The binder covers a largely helical face of its target, an HxlR-type helix-turn-helix protein from Candidatus Magasanikbacteria, where hydrophobic side chains lie among lysines and glutamates. Both the structures and the verdicts here come from computation, not from measurements of binding.

Target: MHIVYTLQSSSKRFCDLEKDLEGISTRTLTIKLKKLQAEKMLEKKYNGSYELTDKGHGLKTVIEAMKKYGEKYLI

Starting nanobody: QVKLEESGGGLVQAGRSLRLSCAASEHISSNYMMGWFRQAPGKERESVAVISVGDGSTSYADSVKGRFTISRDNAKKTLYLQMNSLKPEDTAVYYCAAINRSDVYGTSWGQGTQVTVSS

The predicted pose of the binder on its target:
Amino acid sequence: MHIVYTLQSSSKRFCDLEKDLEGISTRTLTIKLKKLQAEKMLEKKYNGSYELTDKGHGLKTVIEAMKKYGEKYLI
Amino acid sequence: QVKLEESGGGLVQAGRSLRLSCAASEHISSNYMMGWFRQAPGKERESVAVISVGDGSTSYADSVKGRFTISRDNAKKTLYLQMNSLKPEDTAVYYCAAINRSDVYGTSWGQGTQVTVSS
């Protein structure tokens, strides 16, 4: 979820994401980015930055809806 | 991957009704939720209504309560949104979603259907 919020307004490179997500390990960030890319929630641009797809922008809304409606979910 | 296809959108006058359908490519597991979301030009996507596949419980955005009804036909693998008393502010692309509670990042989306409400 934090990755999606960080990318909401702009594309970001791996090192920028690592800085914005204080305390995240390189290994953990790599795993999460690969999963999000596999689910087509984000794309890696050829300049090396990550950007949300339309589906990725929608994920923020799903999480907010689940919280608002008191629904349980796993990430 | 569950594939979702929305239909039933169109241009209607304010005060009239539309019924949206969302056909799923396969049976949806009881740990899922399904929902309708919408996105107007220049705005963020917002939730409209959700339904639990397991127990059928529903929740609605405040802006649509009393006007919209979400329902699901398990046998036909189809999600519905009955939209009554439509207002111009309901104009948006409407998306169907299948939300895996065990892995929210695996949410499946349809391609969207346009609803336009003229005054």
């Amino acid at each position: 979820m934090h990755i999606v919020y960080t990318l909401q307004s702009s594309s970001k490179r791996f090192c920028d994401l690592e800085k914005d997500l204080e305390g995240i390990s390189t290994r953990t960030l790599t795993i999460k980015l690969k999963k999000l890319q596999a689910e087509k929630m984000l794309e890696k641009k050829y300049n090396g930055s990550y950007e949300l797809t339309d589906k990725g922008h929608g994920l923020k809304t799903v999480i907010e809806a689940m919280k608002k409606y008191g629904e349980k979910y796993l990430i | 991957q569950v594939k979702l296809e929305e239909s039933g959108g169109g241009l209607v006058q304010a005060g009239r009704s539309l019924r949206l359908s969302c056909a799923a490519s396969e049976h949806i597991s009881s740990n899922y939720m399904m929902g309708w979301f919408r996105q107007a030009p220049g705005k963020e996507r917002e939730s409209v209504a959700v339904i639990s596949v397991g127990d059928g419980s529903t929740s609605y955005a405040d802006s649509v309560k009393g006007r919209f009804t979400i329902s699901r036909d398990n046998a036909k693998k189809t999600l519905y949104l009955q939209m009554n008393s439509l207002k111009p502010e309901d104009t948006a692309v409407y998306y169907c979603a299948a939300i895996n509670r065990s892995d929210v990042y695996g949410t499946s989306w349809g391609q969207g259907t346009q609803v336009t409400v003229s005054s």

Numbering is sequential along each chain and follows no antibody scheme. All mutations are in the binder, and each mutant is made from and compared with the reference, the best design so far.

What happens with isoleucine in place of Val104 and alanine in place of Gly106, both in CDR3?

Result: The pair is predicted to be tolerated, and the reference stays. Ile104 trades target Ile63 for Val62 and Ile75, keeping its backbone hydrogen bond to Leu74. Position 106 still only grazes target Glu39.

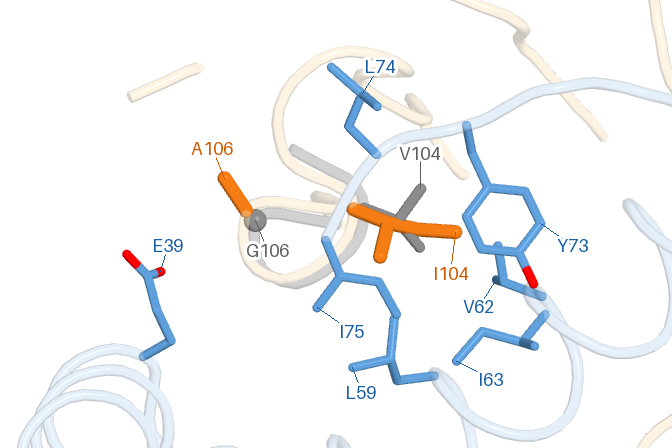
Ile104 and Ala106 with target Glu39, Val62 and Ile75; old side chains are gray, new ones orange and target residues blue. In every panel, a dashed line is a polar contact in that particular model; some don't hold up in repeat predictions, and the text doesn't count them.

How does aspartate in place of Arg101 fare with phenylalanine in place of Tyr105?

Result: Predicted affinity decreases sharply, and no reliable pose emerges. CDR3's Arg101 formed a salt bridge with target Glu71, which aspartate would probably repel.

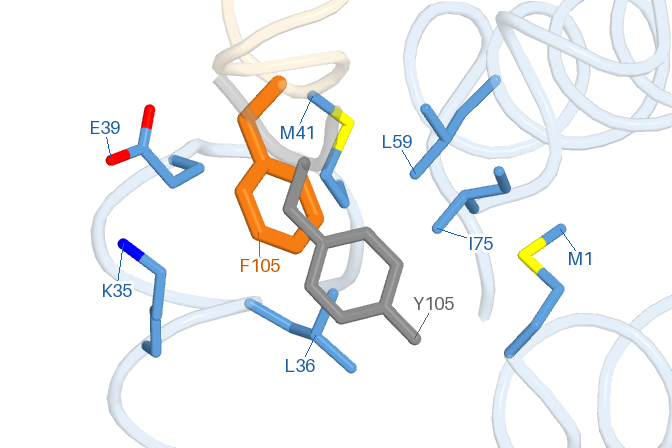
Phe105 with target Met1, Leu36 and Leu59.

What about valine in place of Ser102 and tryptophan in place of Val104?

Result: The mutant is inferior by the score and cannot be placed with confidence. Ser102 hardly met the target, but Val104 sat against target Ile63 and Tyr73, where tryptophan may be too bulky.

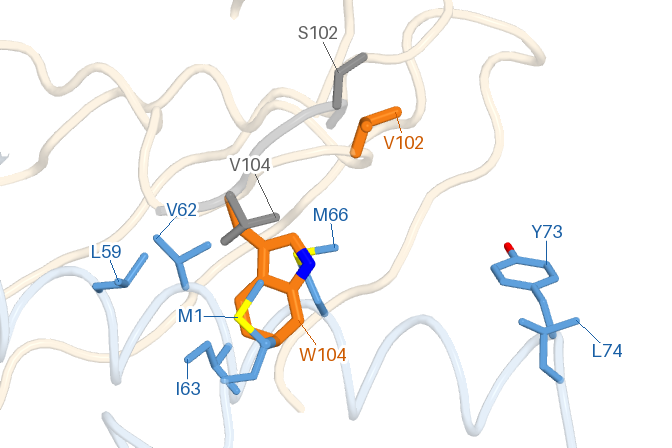
Val102 and Trp104 with target Ile63, Tyr73 and Leu74.

What follows from glutamate in place of Asp103 and tryptophan in place of Tyr105?

Result: Predicted affinity is about level, so neither is kept. Position 103 loses a salt bridge to target Lys35 but escapes the like charge of Glu39. Trp105 exchanges target Met1 and Leu36 for Glu39 and Met41. These changes may cancel.

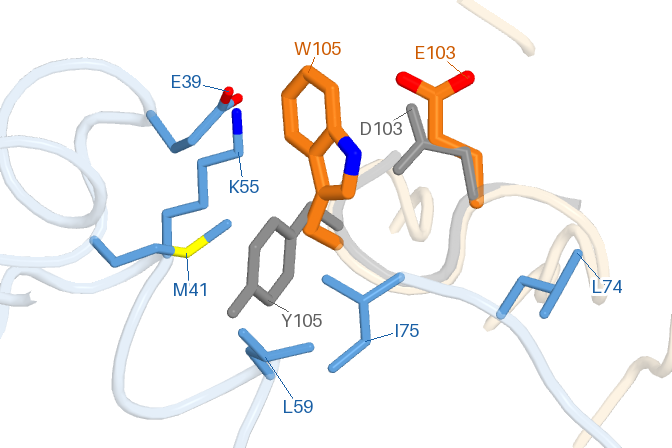
Glu103 and Trp105 with target Glu39, Met41 and Leu59.

How does the model rate tyrosine in place of Arg101 with alanine in place of Ser102?

Result: This mutant is far less likely to bind, by the model, and has no dependable pose. Losing the charge that paired with target Glu71 is a plausible cause.

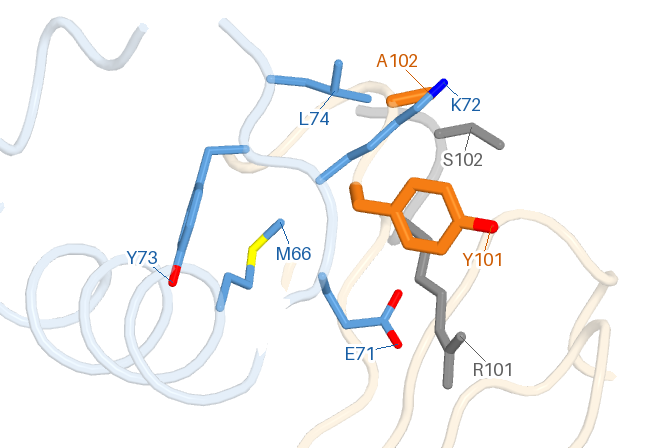
Tyr101 and Ala102 with target Glu71 and Leu74.

What does glycine in place of CDR2's Ser59 do alongside phenylalanine in place of Tyr105?

Result: The score is essentially unchanged, as is the reference. Gly59 nearly loses touch with target Tyr69. Phe105 lacks the hydroxyl for hydrogen bonding to target Met1, but adds packing against Lys35, Glu39 and Met41.

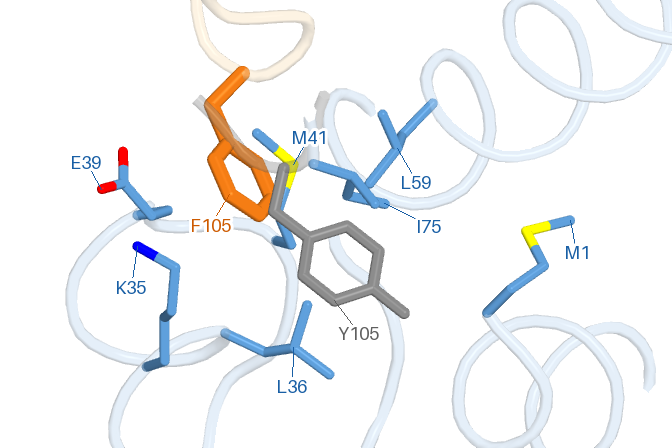
Phe105 with target Lys35, Glu39 and Met41.

And isoleucine in place of Val104 with phenylalanine in place of Tyr105?

Result: Predicted affinity increases, making this the reference. Ile104 lies against target Leu59, Val62, Tyr73 and Ile75, while Phe105 keeps tyrosine's packing partners and adds Lys35, Glu39 and Met41. Neither brought a gain in earlier pairings, so together they may fill this greasy patch better.

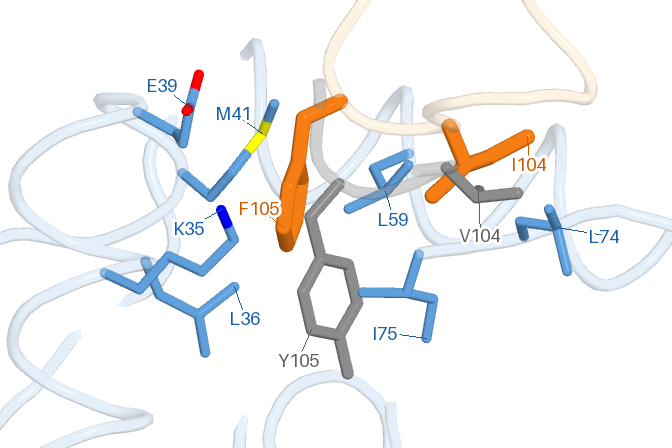
Ile104 and Phe105 with target Leu36, Leu59 and Ile75.

What comes of proline in place of Ile99, tyrosine in place of Arg101 and valine in place of Thr107?

Result: The trio is predicted to be severely damaging, leaving no trustworthy pose. The bridge to target Glu71 is again impossible, and proline may distort CDR3 where Ile99 rested on target Val62 and Met66.

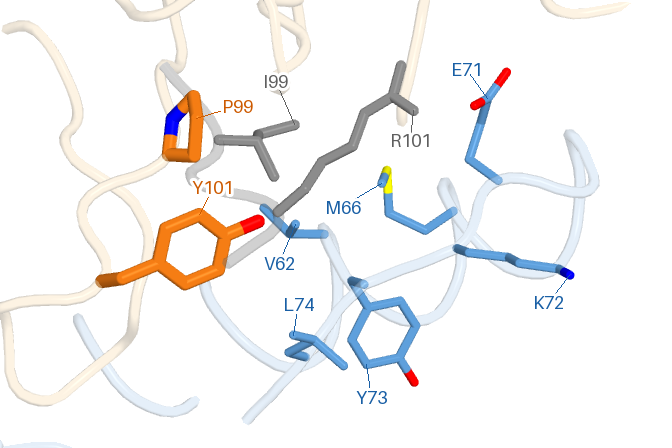
Pro99 and Tyr101 with target Val62, Met66 and Glu71.

How do leucine in place of Ile104 and lysine in place of Ser108 compare?

Result: The mutant is superior by the score and becomes the reference. The contacts do not show why: Leu104 keeps isoleucine's partners, Lys108 finds no consistent one, and Phe105 loses target Met1.

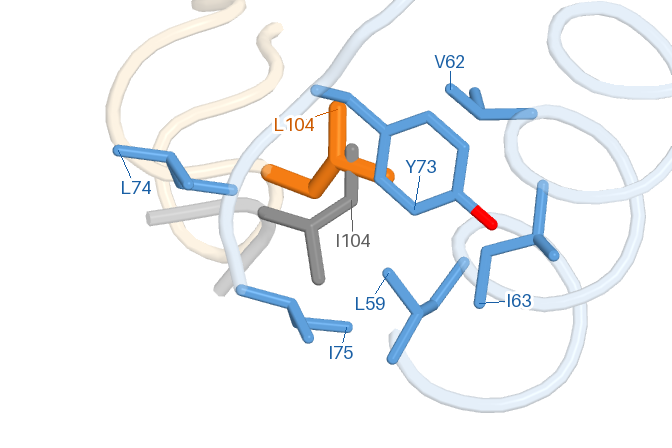
Leu104 with target Leu59, Val62 and Tyr73.

What about phenylalanine in place of both Arg101 and Leu104, with leucine in place of Phe105?

Result: Predicted affinity decreases steeply, and the pose is uncertain. Removing the charge facing target Glu71, crowding position 104 or shrinking the side chain against target Leu36 could each contribute.

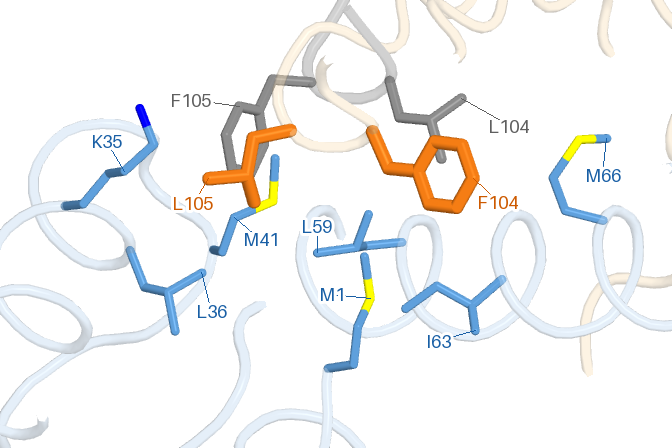
Phe104 and Leu105 with target Leu36, Leu59 and Ile63.

What happens with serine in place of Leu104 and glutamate in place of Phe105?

Result: By the model, the mutant is much less likely to bind. The binder shifts, and Glu105 hydrogen bonds to the backbone of target Ile3 and Val4. Small, polar Ser104 touches only target Met66, so lost hydrophobic packing may outweigh those bonds.

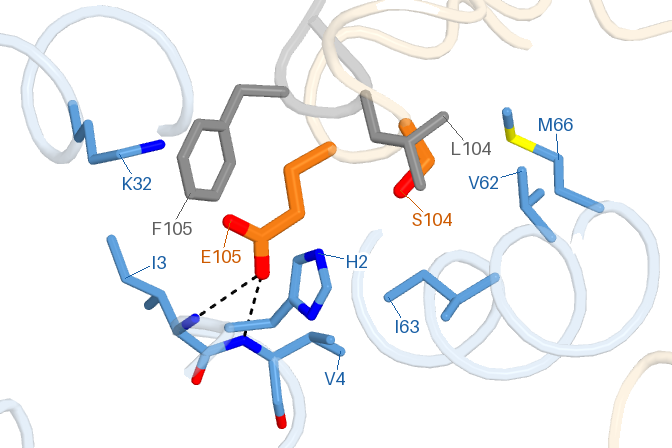
Ser104 and Glu105 with target Ile3, Val4 and Met66.

How about aspartate in place of Ser59, glutamate in place of Phe105 and methionine in place of Gly106?

Result: The combination is predicted to be advantageous and is carried forward. In a shifted pose, Asp59 leaves target Tyr69 to form salt bridges with Lys68 and Lys72. Glu105 bonds to the backbone of target Ile3 and Val4 and pairs with Lys32. Met106 covers target Lys35 and Leu36, formerly Phe105's partners, and Leu104 now meets Ile63 and Met66. Glu105 also appeared in the previous mutant, so its value seems to depend on the accompanying residues.

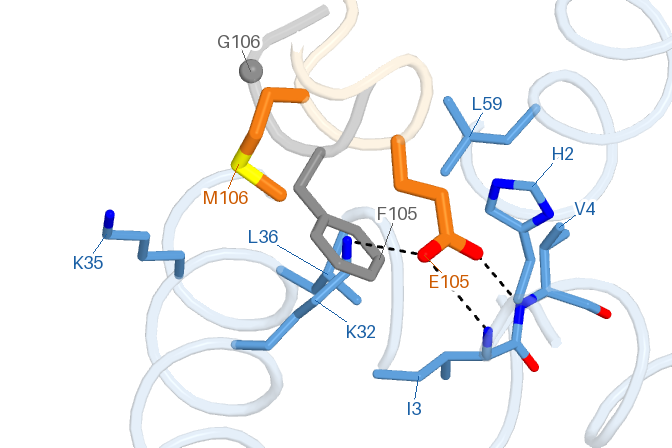
Glu105 and Met106 with target Ile3, Lys32 and Leu36.

What follows from aspartate in place of Ser52 and phenylalanine in place of both Leu104 and Met106?

Result: The mutant is far inferior by the score, with no convincing pose. CDR2's Ser52 only brushed target Tyr69. Rigid rings may fit poorly where leucine met target Ile63 and flexible methionine met Leu36.

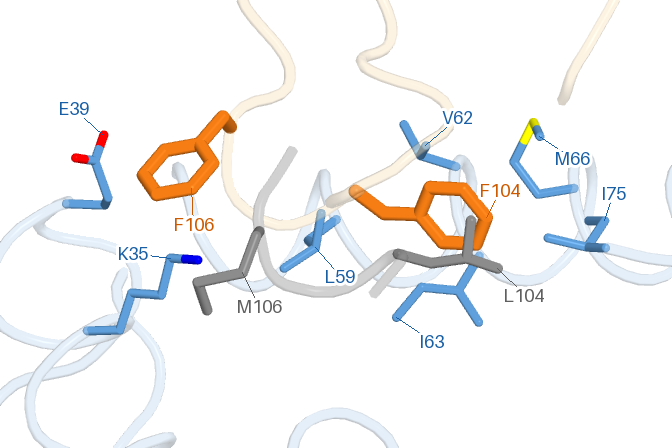
Phe104 and Phe106 with target Lys35, Ile63 and Met66.

What do leucine in place of CDR1's Met33 and phenylalanine in place of Glu105 do?

Result: Predicted affinity decreases. The pose moves, and position 33 swaps target Tyr69 for Glu71. Phe105 returns to the patch around target Leu36, giving up glutamate's salt bridge and backbone bonds, which may explain the loss.

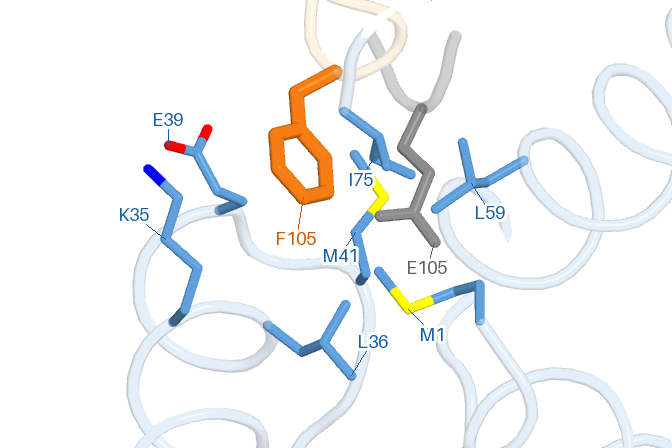
Phe105 with target Leu36, Met41 and Leu59.

How does alanine in place of Asp103 fare with proline in place of Glu105?

Result: The pair is predicted to be highly damaging, and the model finds no firm placement. Both acids paired with target Lys32, which neither replacement can do, and proline may also strain the loop.

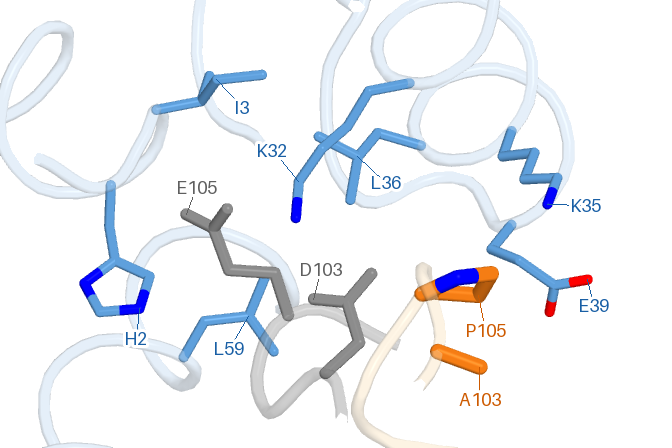
Ala103 and Pro105 with target Ile3 and Lys32.

What about isoleucine in place of Leu104 with phenylalanine in place of Glu105?

Result: Predicted affinity decreases greatly. The binder shifts, with Ile104 regaining the backbone bond to target Leu74 and Phe105 its old patch, while the bonds to target Ile3, Val4 and Lys32 vanish. This once favorable pair apparently cannot match the reference's polar contacts.

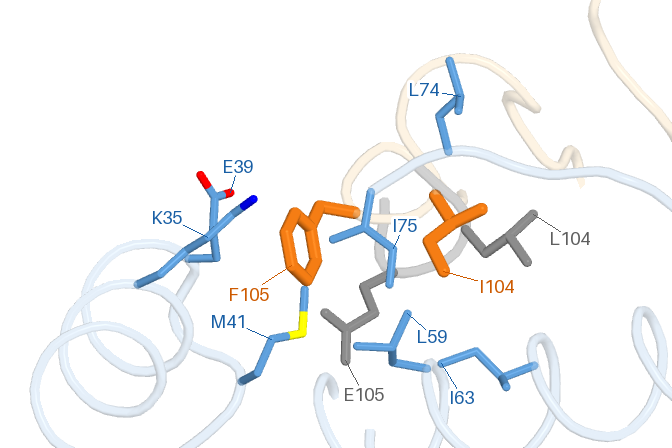
Ile104 and Phe105 with target Leu59, Leu74 and Ile75.

The best design overall carries Asp59, Leu104, Glu105, Met106 and Lys108. It is far superior to the start by the score, although its predicted interface is only moderately confident.

Final nanobody: QVKLEESGGGLVQAGRSLRLSCAASEHISSNYMMGWFRQAPGKERESVAVISVGDGSTDYADSVKGRFTISRDNAKKTLYLQMNSLKPEDTAVYYCAAINRSDLEMTKWGQGTQVTVSS

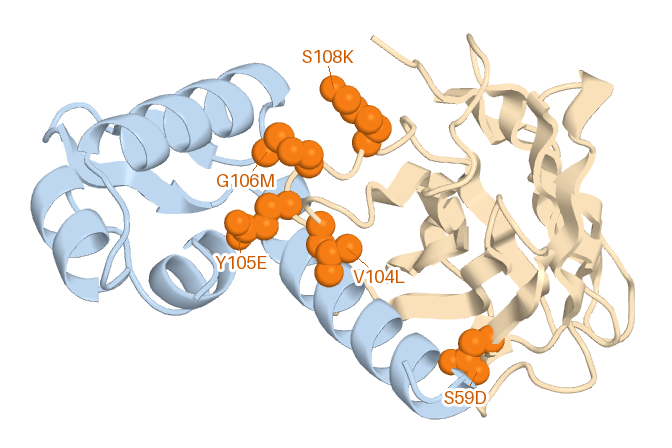
The whole final complex, with the target pale blue, the binder pale orange and side chains that differ from the start as orange spheres.

On this target, the predictions favor a hydrophobic center ringed by complementary charges. Binder Met33, Phe37, Val50, Ile99, Leu104 and Trp109 cover the area around target Val62, Ile63, Met66 and Tyr69, while flexible Met106 reaches Leu36. Acids suit binder position 59, facing target Lys68 and Lys72, and positions 103 and 105, facing Lys32, with Glu105 also bonding to the target's N-terminal backbone. Binder Lys108 now pairs with target Glu39, and binder Glu44 with Lys60.

The predictions favor a medium aliphatic side chain at binder position 104 and disfavor aromatics or serine there, proline at 99 or 105, and a return to Phe105 in the final design. Every mutant lacking Arg101 fared much worse, though that residue is not among the final contacts. Because mutations always came in groups, these preferences remain inferences.